# Designing a nanobody against a Gcp-like protein

The target is a Gcp-like domain-containing protein from Oenococcus.

Target sequence: MKILSIDTSGSSLNVGLLDSSTGLFFAHEHTKDEARTHSMKILPAIQALMTKAGWSFDQLDRIALTAGPGSFTGLRIGAAVAKMIAGQTFAELVPVSTLEMIALSARLSAADPNTTSYLPMINARNHNVFAAICRPGKPLDDEGHWPFADFLSKAPKNSIFVFEQGTGDDFKAEIQTAGLKFIEQPSEKLIDAKLLAQQGLSAARADADSFAPRYLRKTAAEMAWLKKHPDAGDGDYAKYVSEV

Starting nanobody, numbered sequentially: QVQLQESGGGLVQAGGSLRLSCAASGNTDSIVVEGWYRQAPGKERELVASITSGGYTLYADSVKGRFTISRDNAKNTVYLQMNSLKPEDTAVYYCAAIVDSGGRGPPDFDNLFDYWGQGTQVTVSS

Predicted starting complex, target first:
Amino acid sequence: MKILSIDTSGSSLNVGLLDSSTGLFFAHEHTKDEARTHSMKILPAIQALMTKAGWSFDQLDRIALTAGPGSFTGLRIGAAVAKMIAGQTFAELVPVSTLEMIALSARLSAADPNTTSYLPMINARNHNVFAAICRPGKPLDDEGHWPFADFLSKAPKNSIFVFEQGTGDDFKAEIQTAGLKFIEQPSEKLIDAKLLAQQGLSAARADADSFAPRYLRKTAAEMAWLKKHPDAGDGDYAKYVSEV
Amino acid sequence: QVQLQESGGGLVQAGGSLRLSCAASGNTDSIVVEGWYRQAPGKERELVASITSGGYTLYADSVKGRFTISRDNAKNTVYLQMNSLKPEDTAVYYCAAIVDSGGRGPPDFDNLFDYWGQGTQVTVSS
């Protein structure tokens, strides 16, 4: 199975090609850039990898992409490119939670990956986070948009917060006071492109209604409510996709 | 805010050519992706071609080698040059744009594009 992985959720562009039958993998090599890189870099990066692999787009079986939370503009650029490629090639789109990928990528370097709970976290402004609880061998739990204090109160003992380097400074003292640890990852290591492609192998993830619509939909009622409450409504992340 | 205005549609015989224009106005520096969509009668809207702010292009297979998307940054205008037109190219063509909002959250993947033009009719007669 030939899989393209795309992560545009953070500051770095993470892109890879996986052939699951051979284990062959190609990754986009990160360079220092000073501008908005996703709109300028995503198509050249994909095309360079496809050339390096000797693949044509019609050979792709799946496209695994981070579906958020994350950079709103970055995620939309990645999705637009992924949908266009999939529309031409009949490749299946496999959306994956950004928070799940942060937790799985942190486990790659863990000394004790089978006993540690990870708390992937994205700063959501106003002392709120997008966060989830990733227990060993379990699906994500409590994935949502939280006031940080409320999420912290749910944290399992001996769990480790994981977030992008430079984005969590406002939370570090509270984490340490609670007796918990944190890991900072540079953007290019926050989400592993090979692991993201490997998530594209799961047949259970091919149910787009179970994964993508929950993250991506706002109802007409929710949109009307948010217009009336511009400083409120950063409740549970699941409420964006589950209501009415 | 961004406003998009299409022009250049019309009636053309098969094998002919048209050039569509999409003039952007307002906060055009925020545009990161522009694209052309089309909708034929009784069919779903489909993406035809896109161009990023970096000038990189992607085409639907049905139009590759016949259509060319380009941008004139000085005029804030995106063009779709349509050559070797076929009756199946008959549709309303829409210009659309993604802008950089700077926010965080999950996107609505069913509504990726923030701004749309009013559409321009292209009719290809046999």

All structures and binding changes here are computed, reflecting a prediction model's assessment of each interface rather than any measurement.

## The CDR3 loop and its neighbours

The first variant changes the nanobody's Pro107 to Val, in CDR3, and predicted affinity rises sharply. Proline lies against target Phe72, Leu75 and Arg76. Valine keeps the latter two contacts and adds target Ala67, to which it also forms a backbone hydrogen bond. Unlike proline, valine has a backbone NH to donate, which may explain the gain. The binder's Phe109 also reaches target Leu93 and Pro95, although its Asp110 loses a salt bridge to target Lys83. This variant becomes the template, the design on which further replacements are made.

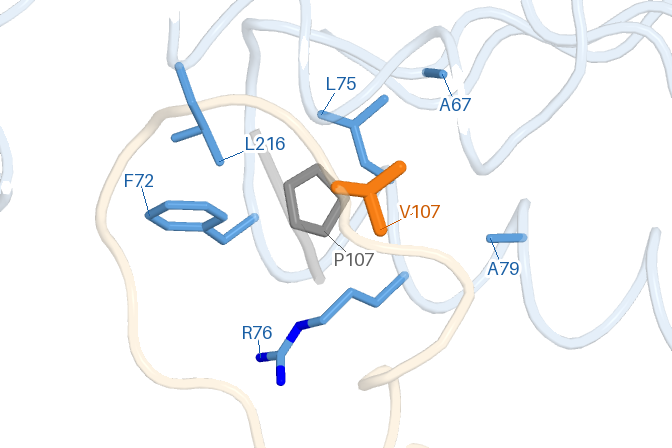
Pro107 to Val beside target Ala67, Leu75 and Arg76, with the old side chain gray, the new one orange and target residues blue. Each close-up shows one of several predicted models, with close polar atoms joined by dashes; the discussion ignores those that don't recur across predictions.

Replacing Ser53 with Trp in CDR2 and Gly103 with Val in CDR3 brings a large predicted loss. Tryptophan trades a hydrogen bond to target Ser39 for contact with Met40. Valine retains glycine's backbone bond to target Phe72 and adds nonpolar contact there. The lost polar bond or reduced loop flexibility could be responsible, but the pair cannot be separated, and neither is kept.

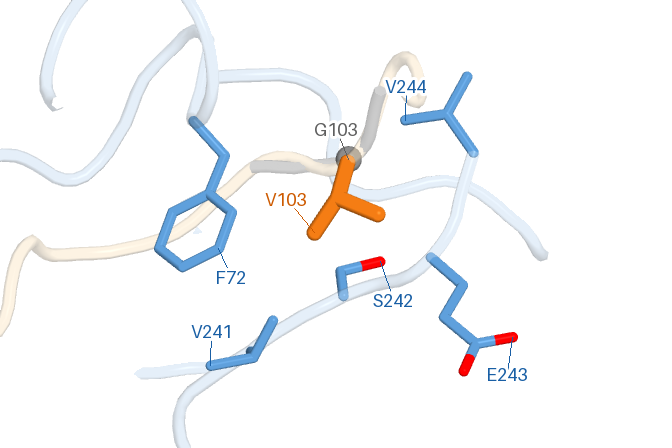
Gly103 to Val, shown with target Phe72.

Leu58 to Phe in CDR2, together with Val99 to Glu in CDR3, is expected to reduce affinity greatly. Leucine fits against target Leu43, Val81 and Met84, whereas the rigid ring touches only Met84. Position 99 keeps its backbone bond to target Arg76, but glutamate gains no salt bridge. Poorer packing and an unpaired charge are both plausible causes. The template stands.

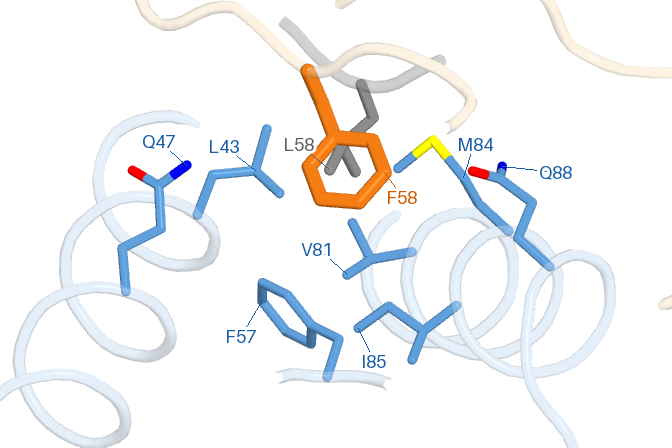
Leu58 to Phe among target Leu43, Val81 and Met84.

The next variant combines Gly105 to His with Phe109 to Trp and is predicted to impair binding severely. In the template, Gly105 bonds to the backbone of target Gly70, and Phe109 occupies a largely hydrophobic pocket that includes target Leu65, Ala79, Leu93 and Pro95. The variant cannot be placed reliably on the target, so its contacts are unknown. Either larger residue might crowd its site, and both are discarded.

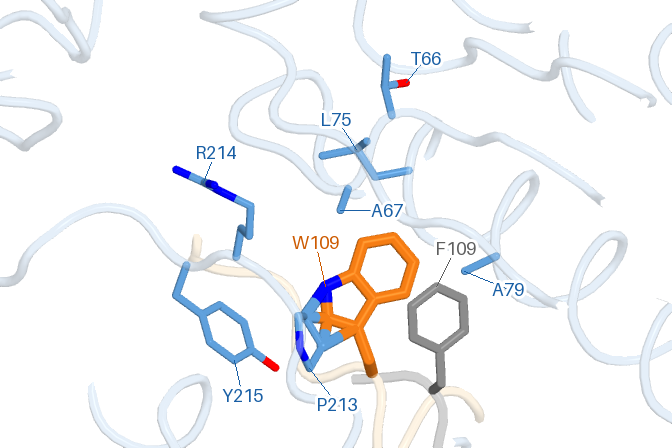
Phe109 to Trp near target Ala67, Leu75 and Ala79.

Changing Arg104 to Glu and Pro106 to Val yields a predicted gain. Arginine touches target Gly70; glutamate also reaches Phe130, forms a salt bridge with Arg125 and bonds through its backbone to Arg217. Valine extends proline's contact with target Tyr215 to Gly68, Pro69 and Leu216, and adds its own backbone bond to Arg217. Charge pairing and a freed backbone NH could both contribute. The pair enters the template.

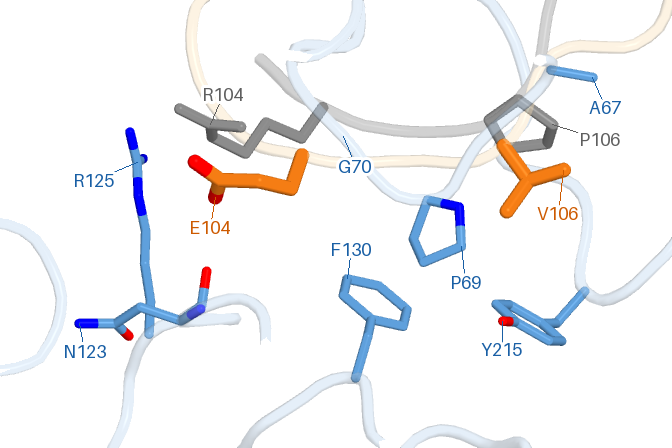
Arg104 to Glu and Pro106 to Val, with target Pro69, Gly70, Arg125, Phe130 and Tyr215.

## Around target Thr73, Arg76 and Gly70

With Ile98 to Val and Asp100 to Ser, predicted affinity falls steeply. Valine still touches target Arg76, and serine still touches Thr73, but aspartate's hydrogen bond to Thr73 is gone. The binder's Ser101 also loses a bond to target Arg76. The shorter side chains may support this stretch of CDR3 less well, and neither is retained.

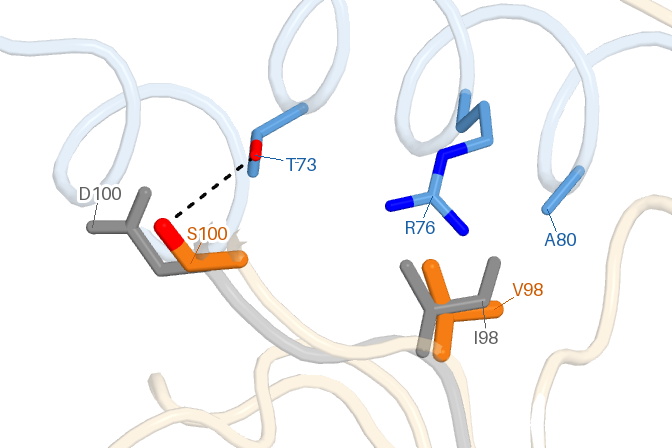
Ile98 to Val and Asp100 to Ser beside target Thr73 and Arg76.

Glu104 to Thr, paired with a return of Val106 to Pro, is predicted to be harmful. Threonine keeps contact with target Gly70 but cannot form the salt bridge to Arg125. Proline touches target Phe130 and Tyr215 while giving up Gly68, Pro69 and Leu216. Both positions lose their backbone bonds to target Arg217, so either could account for the decline. The template is unchanged.

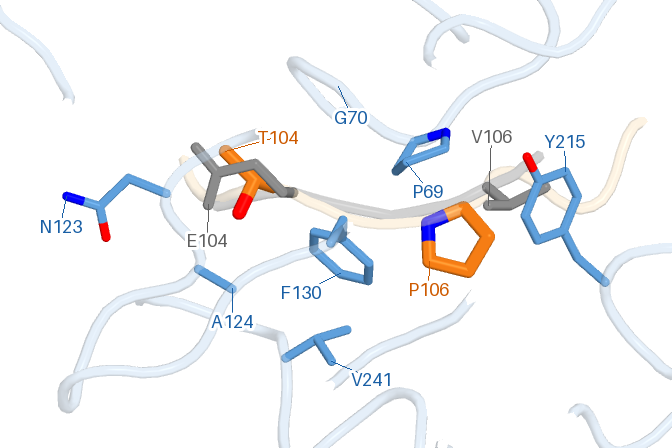
Glu104 to Thr and Val106 to Pro near target Pro69, Gly70, Phe130 and Tyr215.

Replacing Tyr59 with Asp in CDR2 and Asp114 with Gly in CDR3 is expected to reduce affinity. Tyrosine only grazes the target, and the new aspartate makes a backbone bond to target Gln88. Glycine, however, gives up Asp114's salt bridge to target Arg76 and its bonds to Ala220 and Ala221. That loss is the likelier cause, though it is not tested alone. Both replacements are dropped.

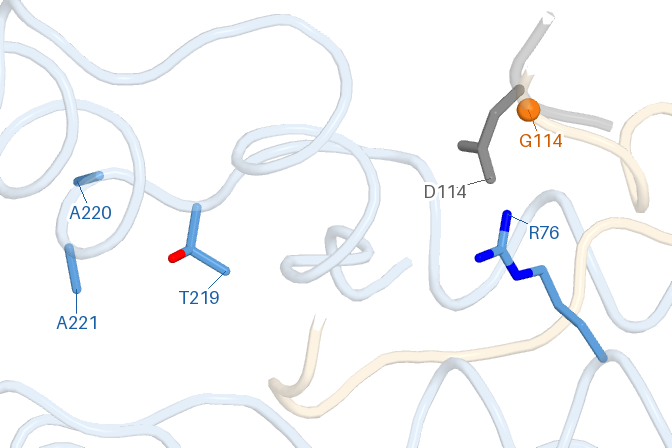
Asp114 to Gly, with target Arg76, Ala220 and Ala221.

The single replacement Ile98 to Asp produces a large predicted loss. Isoleucine rests against target Arg76, and an acid might seem a natural partner for arginine, yet no dependable binding arrangement emerges. Position 98 probably needs nonpolar bulk, whether to cover the arginine's hydrocarbon stem or to support the loop. Isoleucine stays.

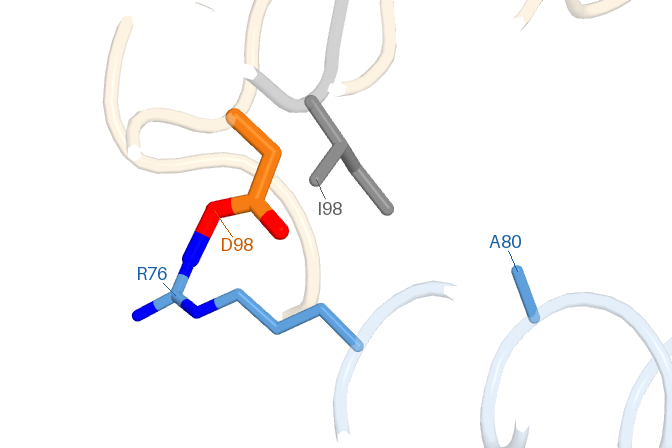
Ile98 to Asp beside target Arg76 and Ala80.

## The CDR3 tip and the pocket by target Lys83

Lengthening Asp110 to Glu is predicted to be harmless, but no more than that. Aspartate scarcely reaches target Lys83, while glutamate forms a salt bridge with it. Exposed ion pairs often contribute little because water competes for both charges, which may be the case here. The template keeps aspartate.

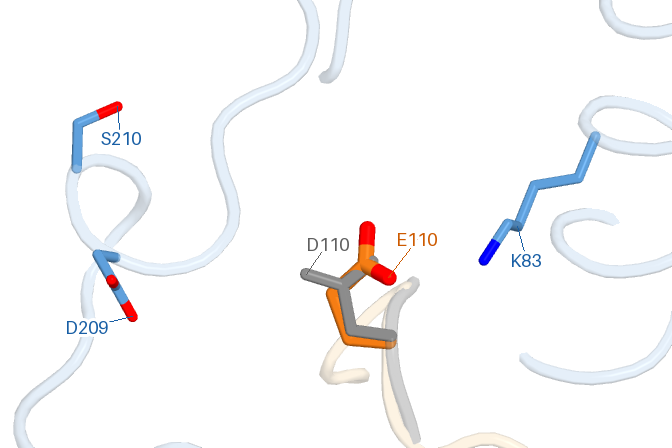
Asp110 to Glu near target Lys83 and Asp209.

When Glu104 reverts to Arg and Val107 to Pro, predicted affinity is essentially unchanged. Arginine touches target Gly70 and Ile122 without the Arg125 salt bridge, and proline loses the backbone bond to target Ala67. The lost contacts do not explain this tolerance. However, the variant differs from the starting nanobody only by Val106 and still matches the template. This suggests that Val106 is valuable in itself, and that the benefit of Val107 depends on its neighbours. The template is retained.

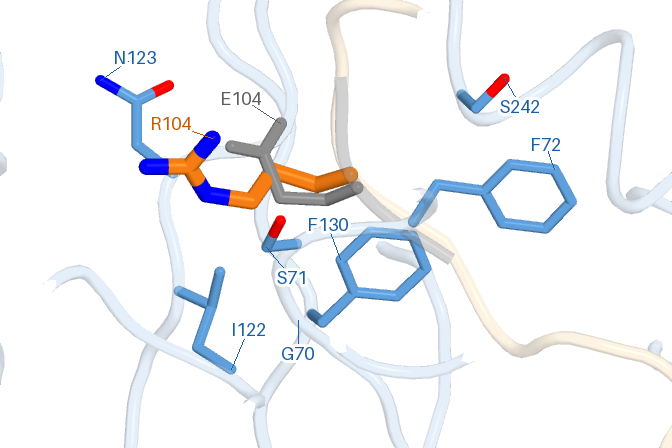
Glu104 to Arg among target Gly70, Ile122 and Phe130.

Phe109 to Tyr adds only a hydroxyl group, and predicted affinity falls. The ring keeps target Leu65, Ala79 and the backbone bond to Lys83, but exchanges Leu93 for contacts with Lys83 and Phe211. The binder's Gly102 and Glu104 also lose their bonds to target Arg217. A polar group probably suits this hydrophobic pocket poorly and shifts the loop, so phenylalanine remains.

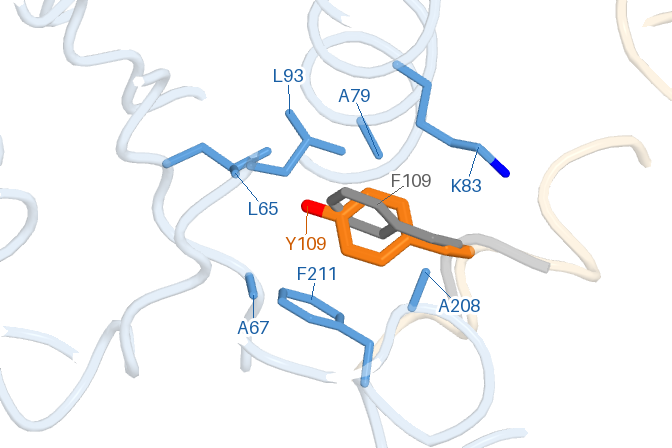
Phe109 to Tyr in the pocket lined by target Leu65, Ala79, Leu93 and Phe211.

Changing Gly105 to Asp is predicted to impair binding greatly. The backbone bond to target Gly70 survives, and aspartate adds contact with Phe72, but the binder's Val99 and Ser101 lose bonds to target Arg76, and its Gly102 to Arg217. Together with the earlier histidine variant, this suggests that the loop needs glycine's small size or flexibility here. Glycine is kept.

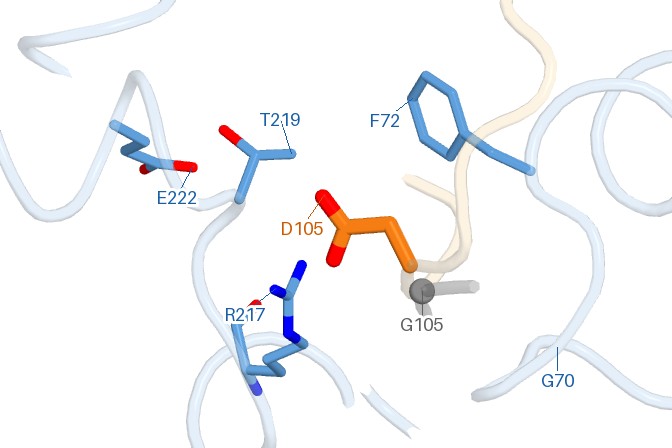
Gly105 to Asp beside target Gly70, Phe72 and Arg217.

## CDR2 and the target's helical face

Ser50 to Met and Thr52 to Leu are together expected to enhance affinity. Serine only brushes target Met84, whereas methionine lies across Ala80, Val81 and Met84. Leucine surrenders threonine's hydrogen bond to the backbone of target Ser39, but stays against that residue and reaches Leu43 and Val81. Fuller coverage of this hydrophobic patch probably outweighs the lost bond, although the individual contributions are unknown. Both replacements join the template.

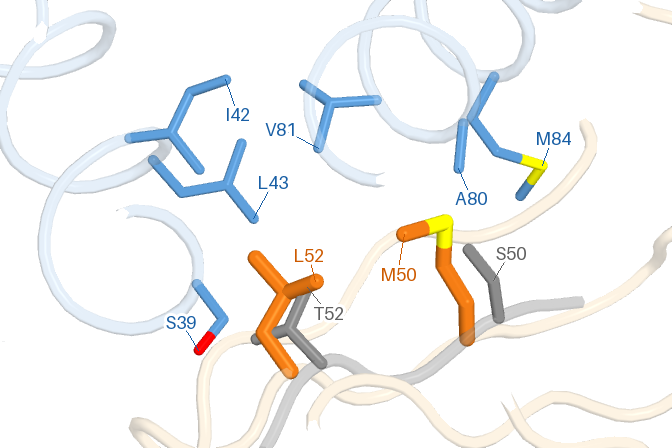
Ser50 to Met and Thr52 to Leu against target Ser39, Leu43, Ala80, Val81 and Met84.

## What the target asks of a binder

The best design overall carries Met50, Leu52, Glu104, Val106 and Val107. Its interface is modelled with confidence, and its predicted affinity is far above that of the starting nanobody.

Final sequence: QVQLQESGGGLVQAGGSLRLSCAASGNTDSIVVEGWYRQAPGKERELVAMILSGGYTLYADSVKGRFTISRDNAKNTVYLQMNSLKPEDTAVYYCAAIVDSGGEGVVDFDNLFDYWGQGTQVTVSS

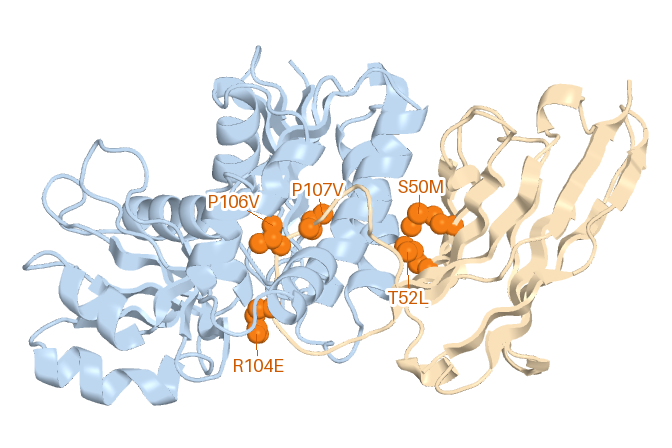
The final complex, with the target pale blue, the nanobody pale orange and side chains that differ from the start as orange spheres.

The predictions favor aliphatic side chains at binder positions 50, 52 and 58, covering the patch around target Leu43, Val81 and Met84, and phenylalanine at 109 in the pocket formed by target Leu65, Ala79 and Leu93. Along target Ala67 to Phe72, they favor a loop that can make backbone hydrogen bonds, with glycine at 105 and valine in place of proline at 106 or 107. Around target Thr73 and Arg76, they support keeping the binder's Ile98 and, on evidence from paired replacements, Asp100 and Asp114.

Binder positions 104 and 110 appear more tolerant, and a salt bridge there does not guarantee a predicted gain. The clearest things to avoid are an acid at 98 or 105 and a hydroxyl on the ring at 109. Larger aromatic residues at 53, 58 and 109, valine at 103 and glutamate at 99 are also suspect, though each is tested only alongside another replacement.